# Designing a minibinder against glutathione S-transferase kappa 1

Our target is glutathione S-transferase kappa 1 from Caenorhabditis elegans.

Target sequence: MPKLPRIDFYFDVISPYSYIAFEVFQKLETQWKGVTIRYIPFFLGAVMKESGNRPPAMLPARSIMMMTDLKRTAKFWDIPLTPPPLFMEWIKKYRTTGAMKVLLVLQEQDKELMLRAAREMWVRLWSRSEKIFEDQDFVEVLKAVGVKNPEQIVEKSKDEKYIKILMENTNKGVDLMAYGAPWINVHTEDGSEHSFFGSDRFHLIADLLQQPQPLPDRLFGQKSKL

Starting binder sequence: GEEELRKKLEEISKYNATATVALQLYHLVKNIPLTDDPEEKEKAEFTRSIAKEYVDYLKKYGEKNFDDEDDLRIFKEVVDKAEKRLEEQQ

Structure prediction before any mutation:
């Protein structure tokens, strides 16, 4: 008996391609049928350290290509994306483990709330050039998405439980041979597993799962709901 | 002044990816700490080496990515200021 196909989407909010993939998967929740999408916070810094991969910021050519490609890809998907002027300084100074732990607290309580908070973190960083690294940033994100007790959520995220969960998720990505974000692991109905890196393989994932090719909203037909 | 130049490059960066990278380089170099702490000094020296690679690359390859002469002038001035600041810190 076939099982429903599943996509395990590993992400870190520092990653602008994870933001793009997040928005595409949100569209695919309505465009695709019978596919489960799991949104799995992990720590990109550790993934890159373990694989020996280097951030694009270590190579000027990759930085220029990434900024060029981000404009094209975000425009195609109708995603408002503006790279922060301070991005290089921030990736040198800060880590995203705090942000990712806040998302894990929310995921434990309310999966839809976690998704809204992740989007707000990406919008802050990649649409408004605002910080997402410190407790006060987390409080502002949580307020923006309607959390009644934001300081309590931030404090809860400091429990050792959440760094352990984050590293477990990260190690699952590493065991899949991940070297960057987003990392996408697809479980087909026949039980095979297939990994994809980045935000430019959705056409291959659609073909693999025998689903419609993904489209941005402006190209997608009239909504069928009444 | 320098702040006016930065603001002009920021406007260009809205439509030019090479200007985006030059703006990020400018901020990176401006914020490298001057310190005697051994660990922080080692990190700063590494940051300077990366910034130097950016300066060299942008000077060699970046200029052809600008069609507008004023945009090109602003880009070159920012990269030159980043280079000069790196040299002064050595």

Every structure and every verdict on binding here comes from computation rather than from experiment.

## Step 1: L28M+N31S

We begin in the binder's second helix with L28M+N31S, which is predicted to perform far worse against the target than the working design, for now our starting sequence. L28 rests against target M88 and K92, whereas methionine finds no steady partner. Serine at 31 still touches target E89. The damage also spreads: binder T20 loses target P83, and Q24 loses both target P85 and its hydrogen bond to the P84 backbone. The helix may have shifted, though we cannot say which substitution is responsible.

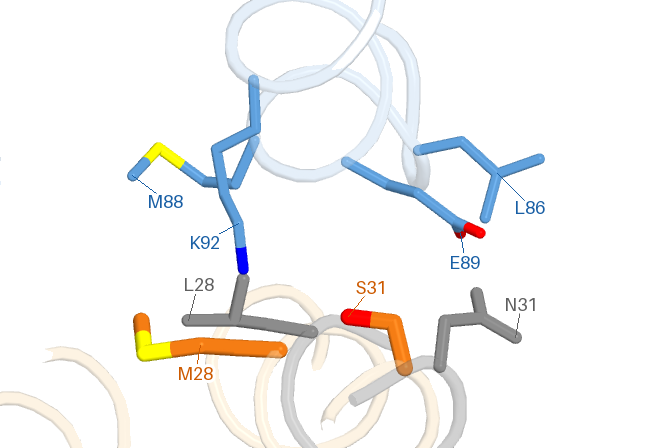
L28M+N31S beside target L86, M88, E89 and K92, with old side chains in gray, new ones in orange and target residues in blue. Dashes in these pictures mark polar contacts in a single prediction; a bond that most other predictions lack is treated as absent in the text.

## Step 2: T20I+T47E

In the model, T20I+T47E looks like a worse binder than the working design. Isoleucine at 20 meets the same target residues as threonine, M67 and P83. In the third helix, glutamate at 47 stays against target K92 and adds a salt bridge to it, while binder L28 loses target M88. Notice that an attractive new charge pair does not guarantee a better prediction overall.

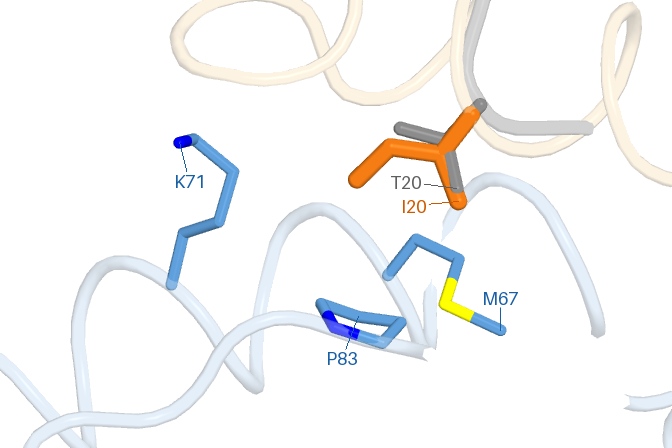
T20I with target M67, K71 and P83.

## Step 3: H27N

Next we compare H27N with the working design, and its predicted binding is judged about equivalent. Histidine lies against P85 and L86 in a target loop. The smaller asparagine keeps L86 and hydrogen-bonds to the P85 backbone, while binder L28 loses target K92. This may be an even trade of packing for a polar bond, and we keep histidine.

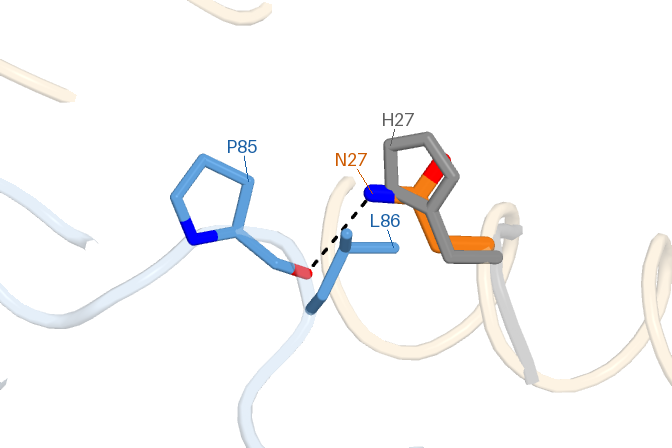
H27N with target P85 and L86.

## Step 4: V21M+Q24T

Against the target, V21M+Q24T is expected to perform far worse than the working design. Beforehand, V21 sits against S63 and I64 on a target helix, and Q24 touches target P85 and M88 while bonding to the P84 backbone. Afterwards, the binder cannot be placed reliably, so we have no new contacts to inspect. Methionine might crowd the valine's site, or threonine might be too short to reach the loop, but both ideas are conjecture.

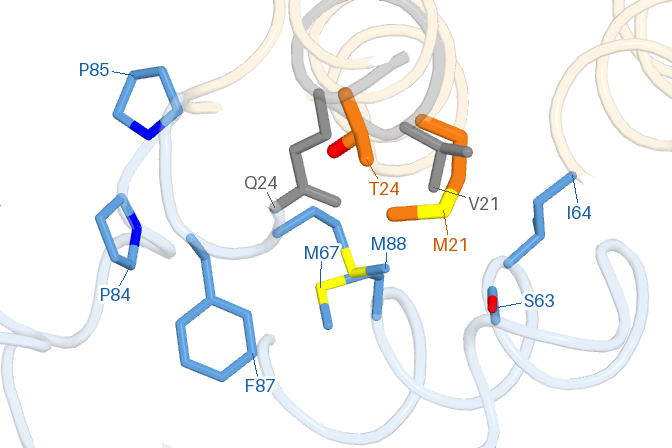
V21M+Q24T with target S63, I64, M67, P84, P85 and M88.

## Step 5: A17P+T20A

A17P+T20A comes out of the calculation as a worse binder than the working design. Proline keeps alanine's contacts with target M67 and T68 and adds K71, but shortening residue 20 gives up its hold on target M67 and P83. Further along, binder V21 loses target S63, Q24 loses its bond to target P84, and L28 loses target K92. The missing threonine packing could explain this, as could proline, which lacks the backbone hydrogen that helices normally use for bonding.

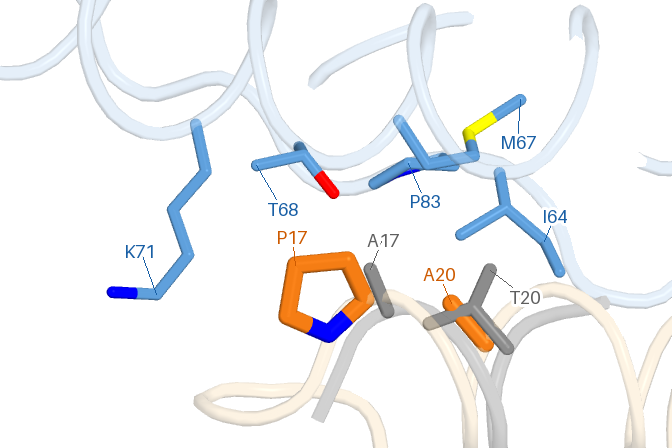
A17P+T20A with target I64, M67, T68, K71 and P83.

## Step 6: L23Q

Set against the working design, L23Q is judged worse in predicted binding. Both side chains touch target P85. Elsewhere, binder T20 and Y54 gain hydrogen bonds to target K71 and the P56 backbone, respectively, while V21 loses target S63 and F46 loses target M58. Because this is a single substitution, we can assign the result to position 23. A reasonable inference is that proline's nonpolar ring is better covered by leucine than by a polar amide.

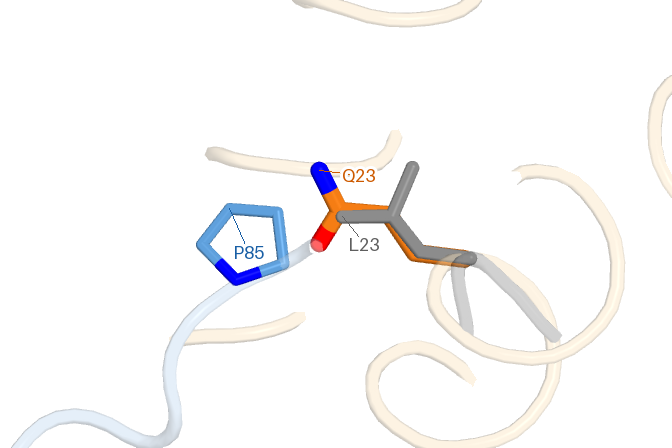
L23Q with target P85.

## Step 7: H27L+Y54H

H27L+Y54H is predicted to perform on par with the working design. Leucine at 27 retains target P85 and L86. At 54, in the third helix, tyrosine hydrogen-bonds to target S63 and the A57 backbone, and packs against both residues as well as P60 and M88. Histidine keeps the bonds but packs only against P60. Binder L28 also loses target K92, and I50 loses target M58. Perhaps the preserved bonds and ring are enough, or perhaps leucine compensates. Neither substitution is carried forward.

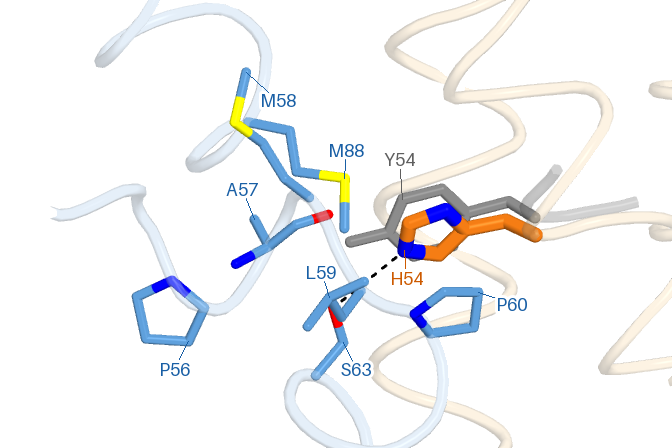
Y54H with target A57, M58, P60, S63 and M88.

## Step 8: A17M+T47E

As modelled, A17M+T47E looks like a weaker binder than the working design. Methionine at 17 keeps target M67 and T68 and reaches K71, but its binder neighbor T20 loses M67, perhaps through crowding. This time glutamate at 47 only grazes target K92, with no salt bridge, and binder L28 loses that lysine. Both variants carrying T47E have fallen behind, although neither isolates its effect.

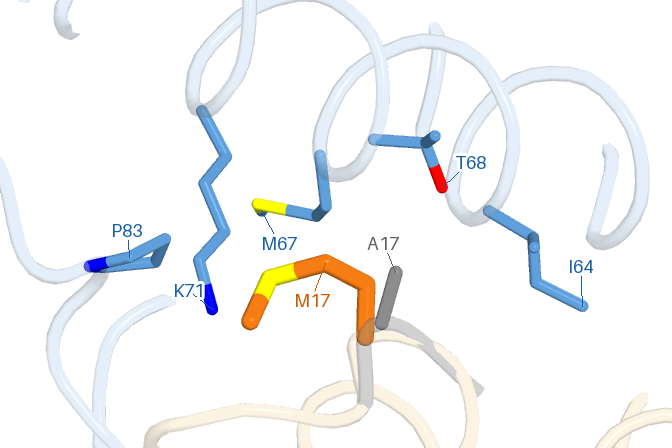
A17M with target I64, M67, T68, K71 and P83.

## Step 9: Y15Q+N31A

When we weigh Y15Q+N31A against the working design, its predicted binding is judged better. Y15, in the first helix, has no lasting target contact, whereas glutamine hydrogen-bonds to target K71 through both backbone and side chain. Alanine at 31 still touches target E89, and binder L28 loses target K92, evidently a tolerable loss. Carbonyl oxygens are natural partners for lysine, so the new bonds may explain the gain, but alanine could also help by favoring a helix. Both substitutions enter the working design.

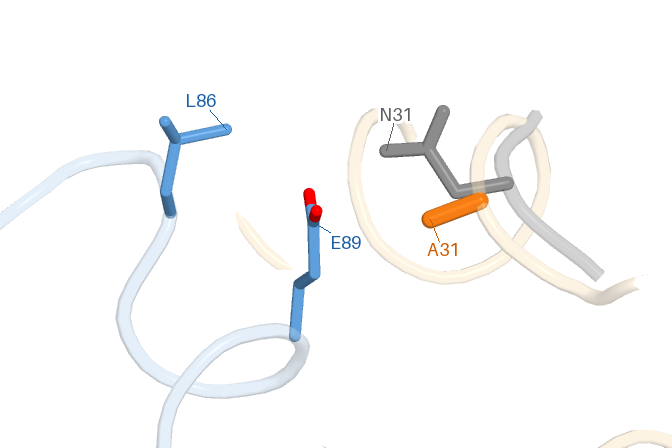
N31A with target L86 and E89.

## Step 10: T20Y

Against the target, T20Y is expected to do about as well as our updated working design. Tyrosine keeps target M67 and P83, and both touches P84 and bonds to its backbone. Binder Q24 switches its hydrogen bonding from target P84 to the backbones of P85 and F87. Binder E10 now packs against P85, while Q24 and H27 cease to. The loop seems to accommodate the large ring by redistributing contacts without a net benefit, so threonine stays.

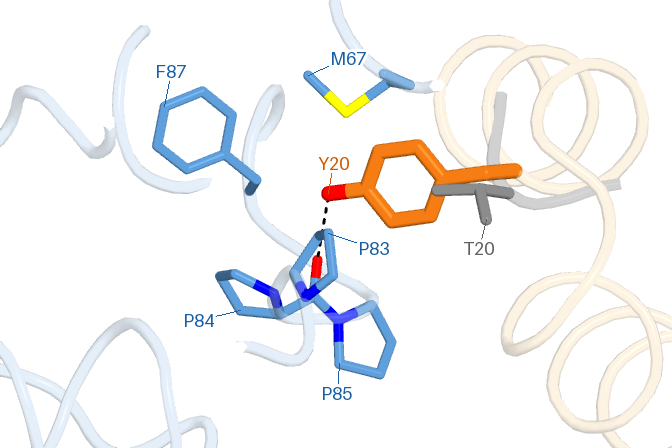
T20Y with target M67, P83, P84, P85 and F87.

## Step 11: I50Q

In the prediction, I50Q looks like a better binder than the working design. Isoleucine in the third helix leans on target M58. Glutamine exchanges that contact for a hydrogen bond to target K92, and binder L28 regains its packing against the same lysine. Lysine has a charged tip on a nonpolar stem, so an amide and a leucine plausibly suit it well together. The gain belongs to this one substitution, and we carry it forward.

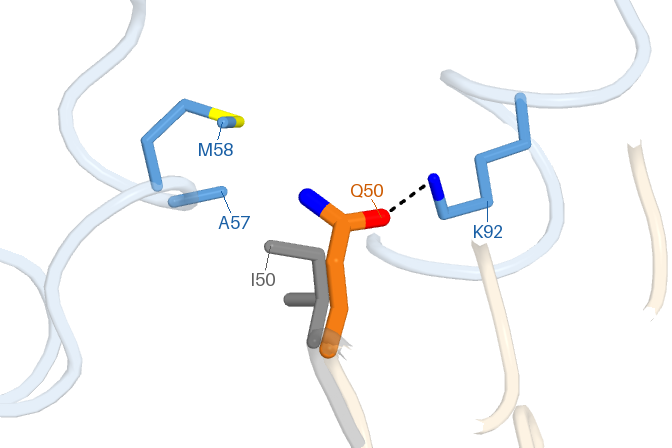
I50Q with target A57, M58 and K92.

## Step 12: E10M+Y54R

Compared with that working design, E10M+Y54R is judged far worse in computed binding. Residue 10 only brushes target P85 in either form. Arginine at 54 keeps the bond to the target A57 backbone but loses the S63 bond and all of tyrosine's packing. Around target K71, binder A17 and T20 gain contacts while K14 loses a backbone hydrogen bond. Binder T47 replaces Q50 in bonding to target K92, and Q24 loses target M88. Replacing a well-packed ring with a flexible, charged chain seems the likelier cause, although E10M is not excluded.

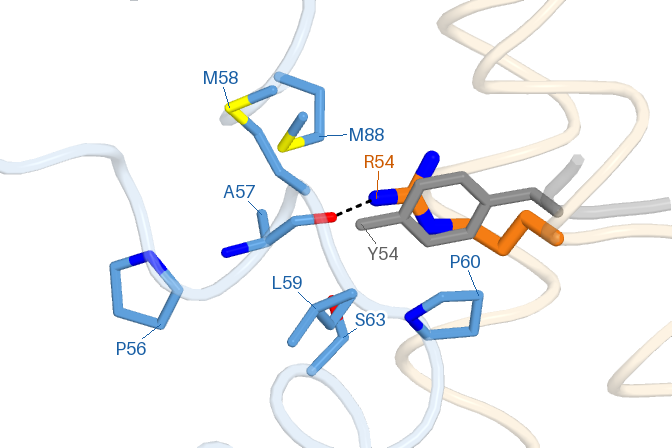
Y54R with target A57, M58, P60, S63 and M88.

## Step 13: Y57W

Y57W is predicted to perform worse against the target than the working design. Tryptophan meets target P60, A61 and I64, just as tyrosine does, so the local contacts do not explain the result. Farther away, binder L28 and T47 both lose target K92, which may mean that the bulkier ring nudges the binder out of position.

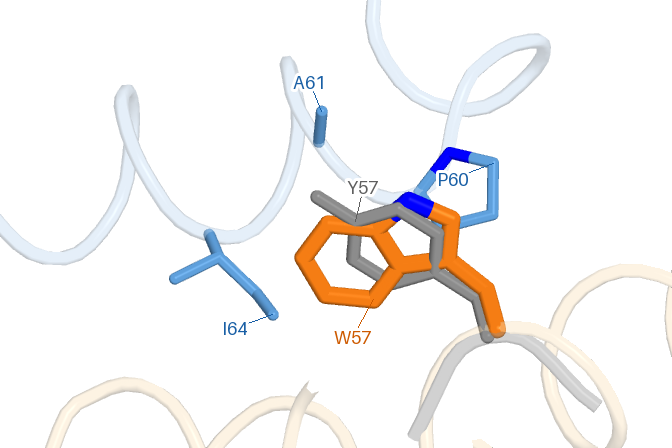
Y57W with target P60, A61 and I64.

## Step 14: T18I+Y54T

The modelled T18I+Y54T variant looks like a far worse binder than the working design. Isoleucine at 18 turns a glancing contact with target I64 into real packing. Threonine at 54, however, hardly reaches target P60 and makes none of tyrosine's hydrogen bonds. Binder K14 loses its bond to target K71, and L28 and T47 lose target K92. Taken with steps 7 and 12, this suggests that position 54 needs a ring able to bond to both A57 and S63 on the target, though each test includes a second substitution.

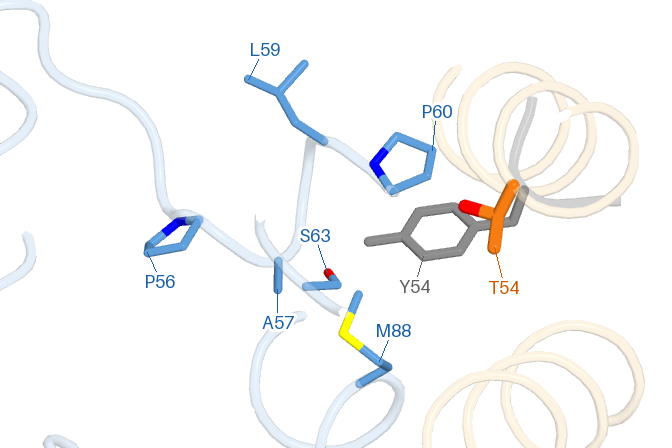
Y54T with target A57, P60, S63 and M88.

## Step 15: T18Y+Q24M

We assess T18Y+Q24M against the working design, and its predicted binding is judged slightly better. Tyrosine at 18 settles against target I64, which threonine scarcely reaches, while binder Y57 gives up that contact. Methionine at 24 forfeits the hydrogen bond to the target P84 backbone, but keeps P85 and M88 and adds M67, P83 and F87. A flexible, nonpolar side chain seems well suited to this hydrophobic patch, although we cannot divide the small gain between the substitutions. We keep both.

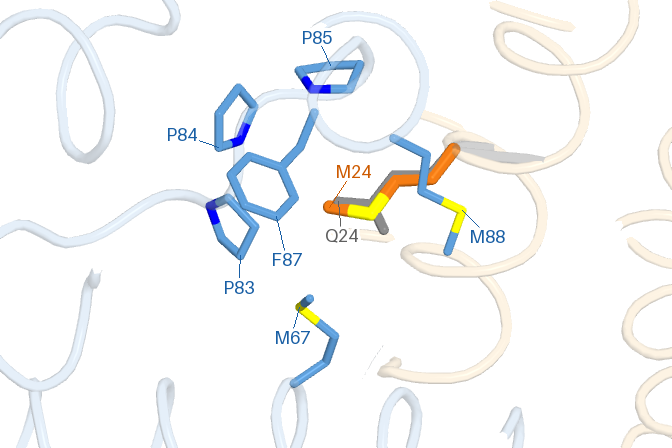
Q24M with target M67, P83, P84, P85, F87 and M88.

## What this target wants from a binder

Our best design carries Y15Q+T18Y+Q24M+N31A+I50Q. It is predicted to bind far better than the starting design, and its interface is modelled with confidence.

Final binder sequence: GEEELRKKLEEISKQNAYATVALMLYHLVKAIPLTDDPEEKEKAEFTRSQAKEYVDYLKKYGEKNFDDEDDLRIFKEVVDKAEKRLEEQQ

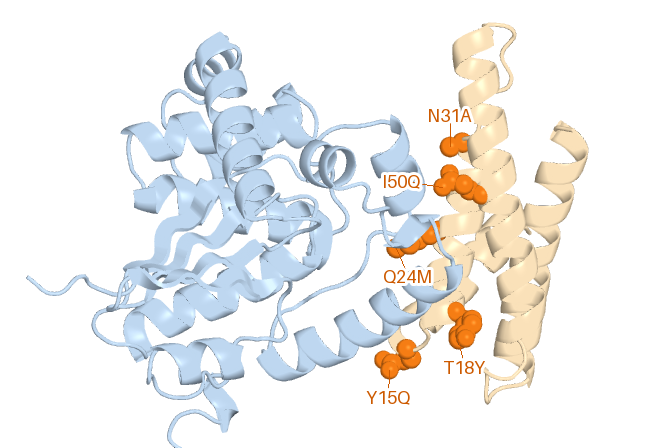
The final complex, with the target in pale blue, the binder in pale orange and the side chains that differ from the start as orange spheres.

The predictions favor a largely nonpolar face on the binder's second helix. A17, Y18, T20 and V21 cover the target helix around I64 and M67, while L23, M24, H27 and L28 cover the target stretch from P83 to K92, with A31 beside target E89. Leucine is preferred to glutamine at 23. There is some latitude at 20, which tolerates tyrosine, and at 27, which tolerates asparagine.

On the third helix, they favor a hydrogen-bonding ring at 54, facing target A57, P60 and S63, and tyrosine over tryptophan at 57. Binder F46 covers target M58. Target K92 appears best served by a neutral amide at 50, with binder L28 and T47 packed alongside. Target K71 takes a backbone hydrogen bond from binder K14 in the final model, where the Q15 bonds of step 9 are no longer evident.

Finally, the predictions argue against short or flexible, charged side chains at 54, and against the pairs L28M+N31S and V21M+Q24T. Variants with proline or methionine at 17, or glutamate at 47, also fare worse, though all of these warnings rest on paired substitutions. The favored designs keep the central packing intact, and an extra hydrogen bond or salt bridge does not reliably make up for disturbing it.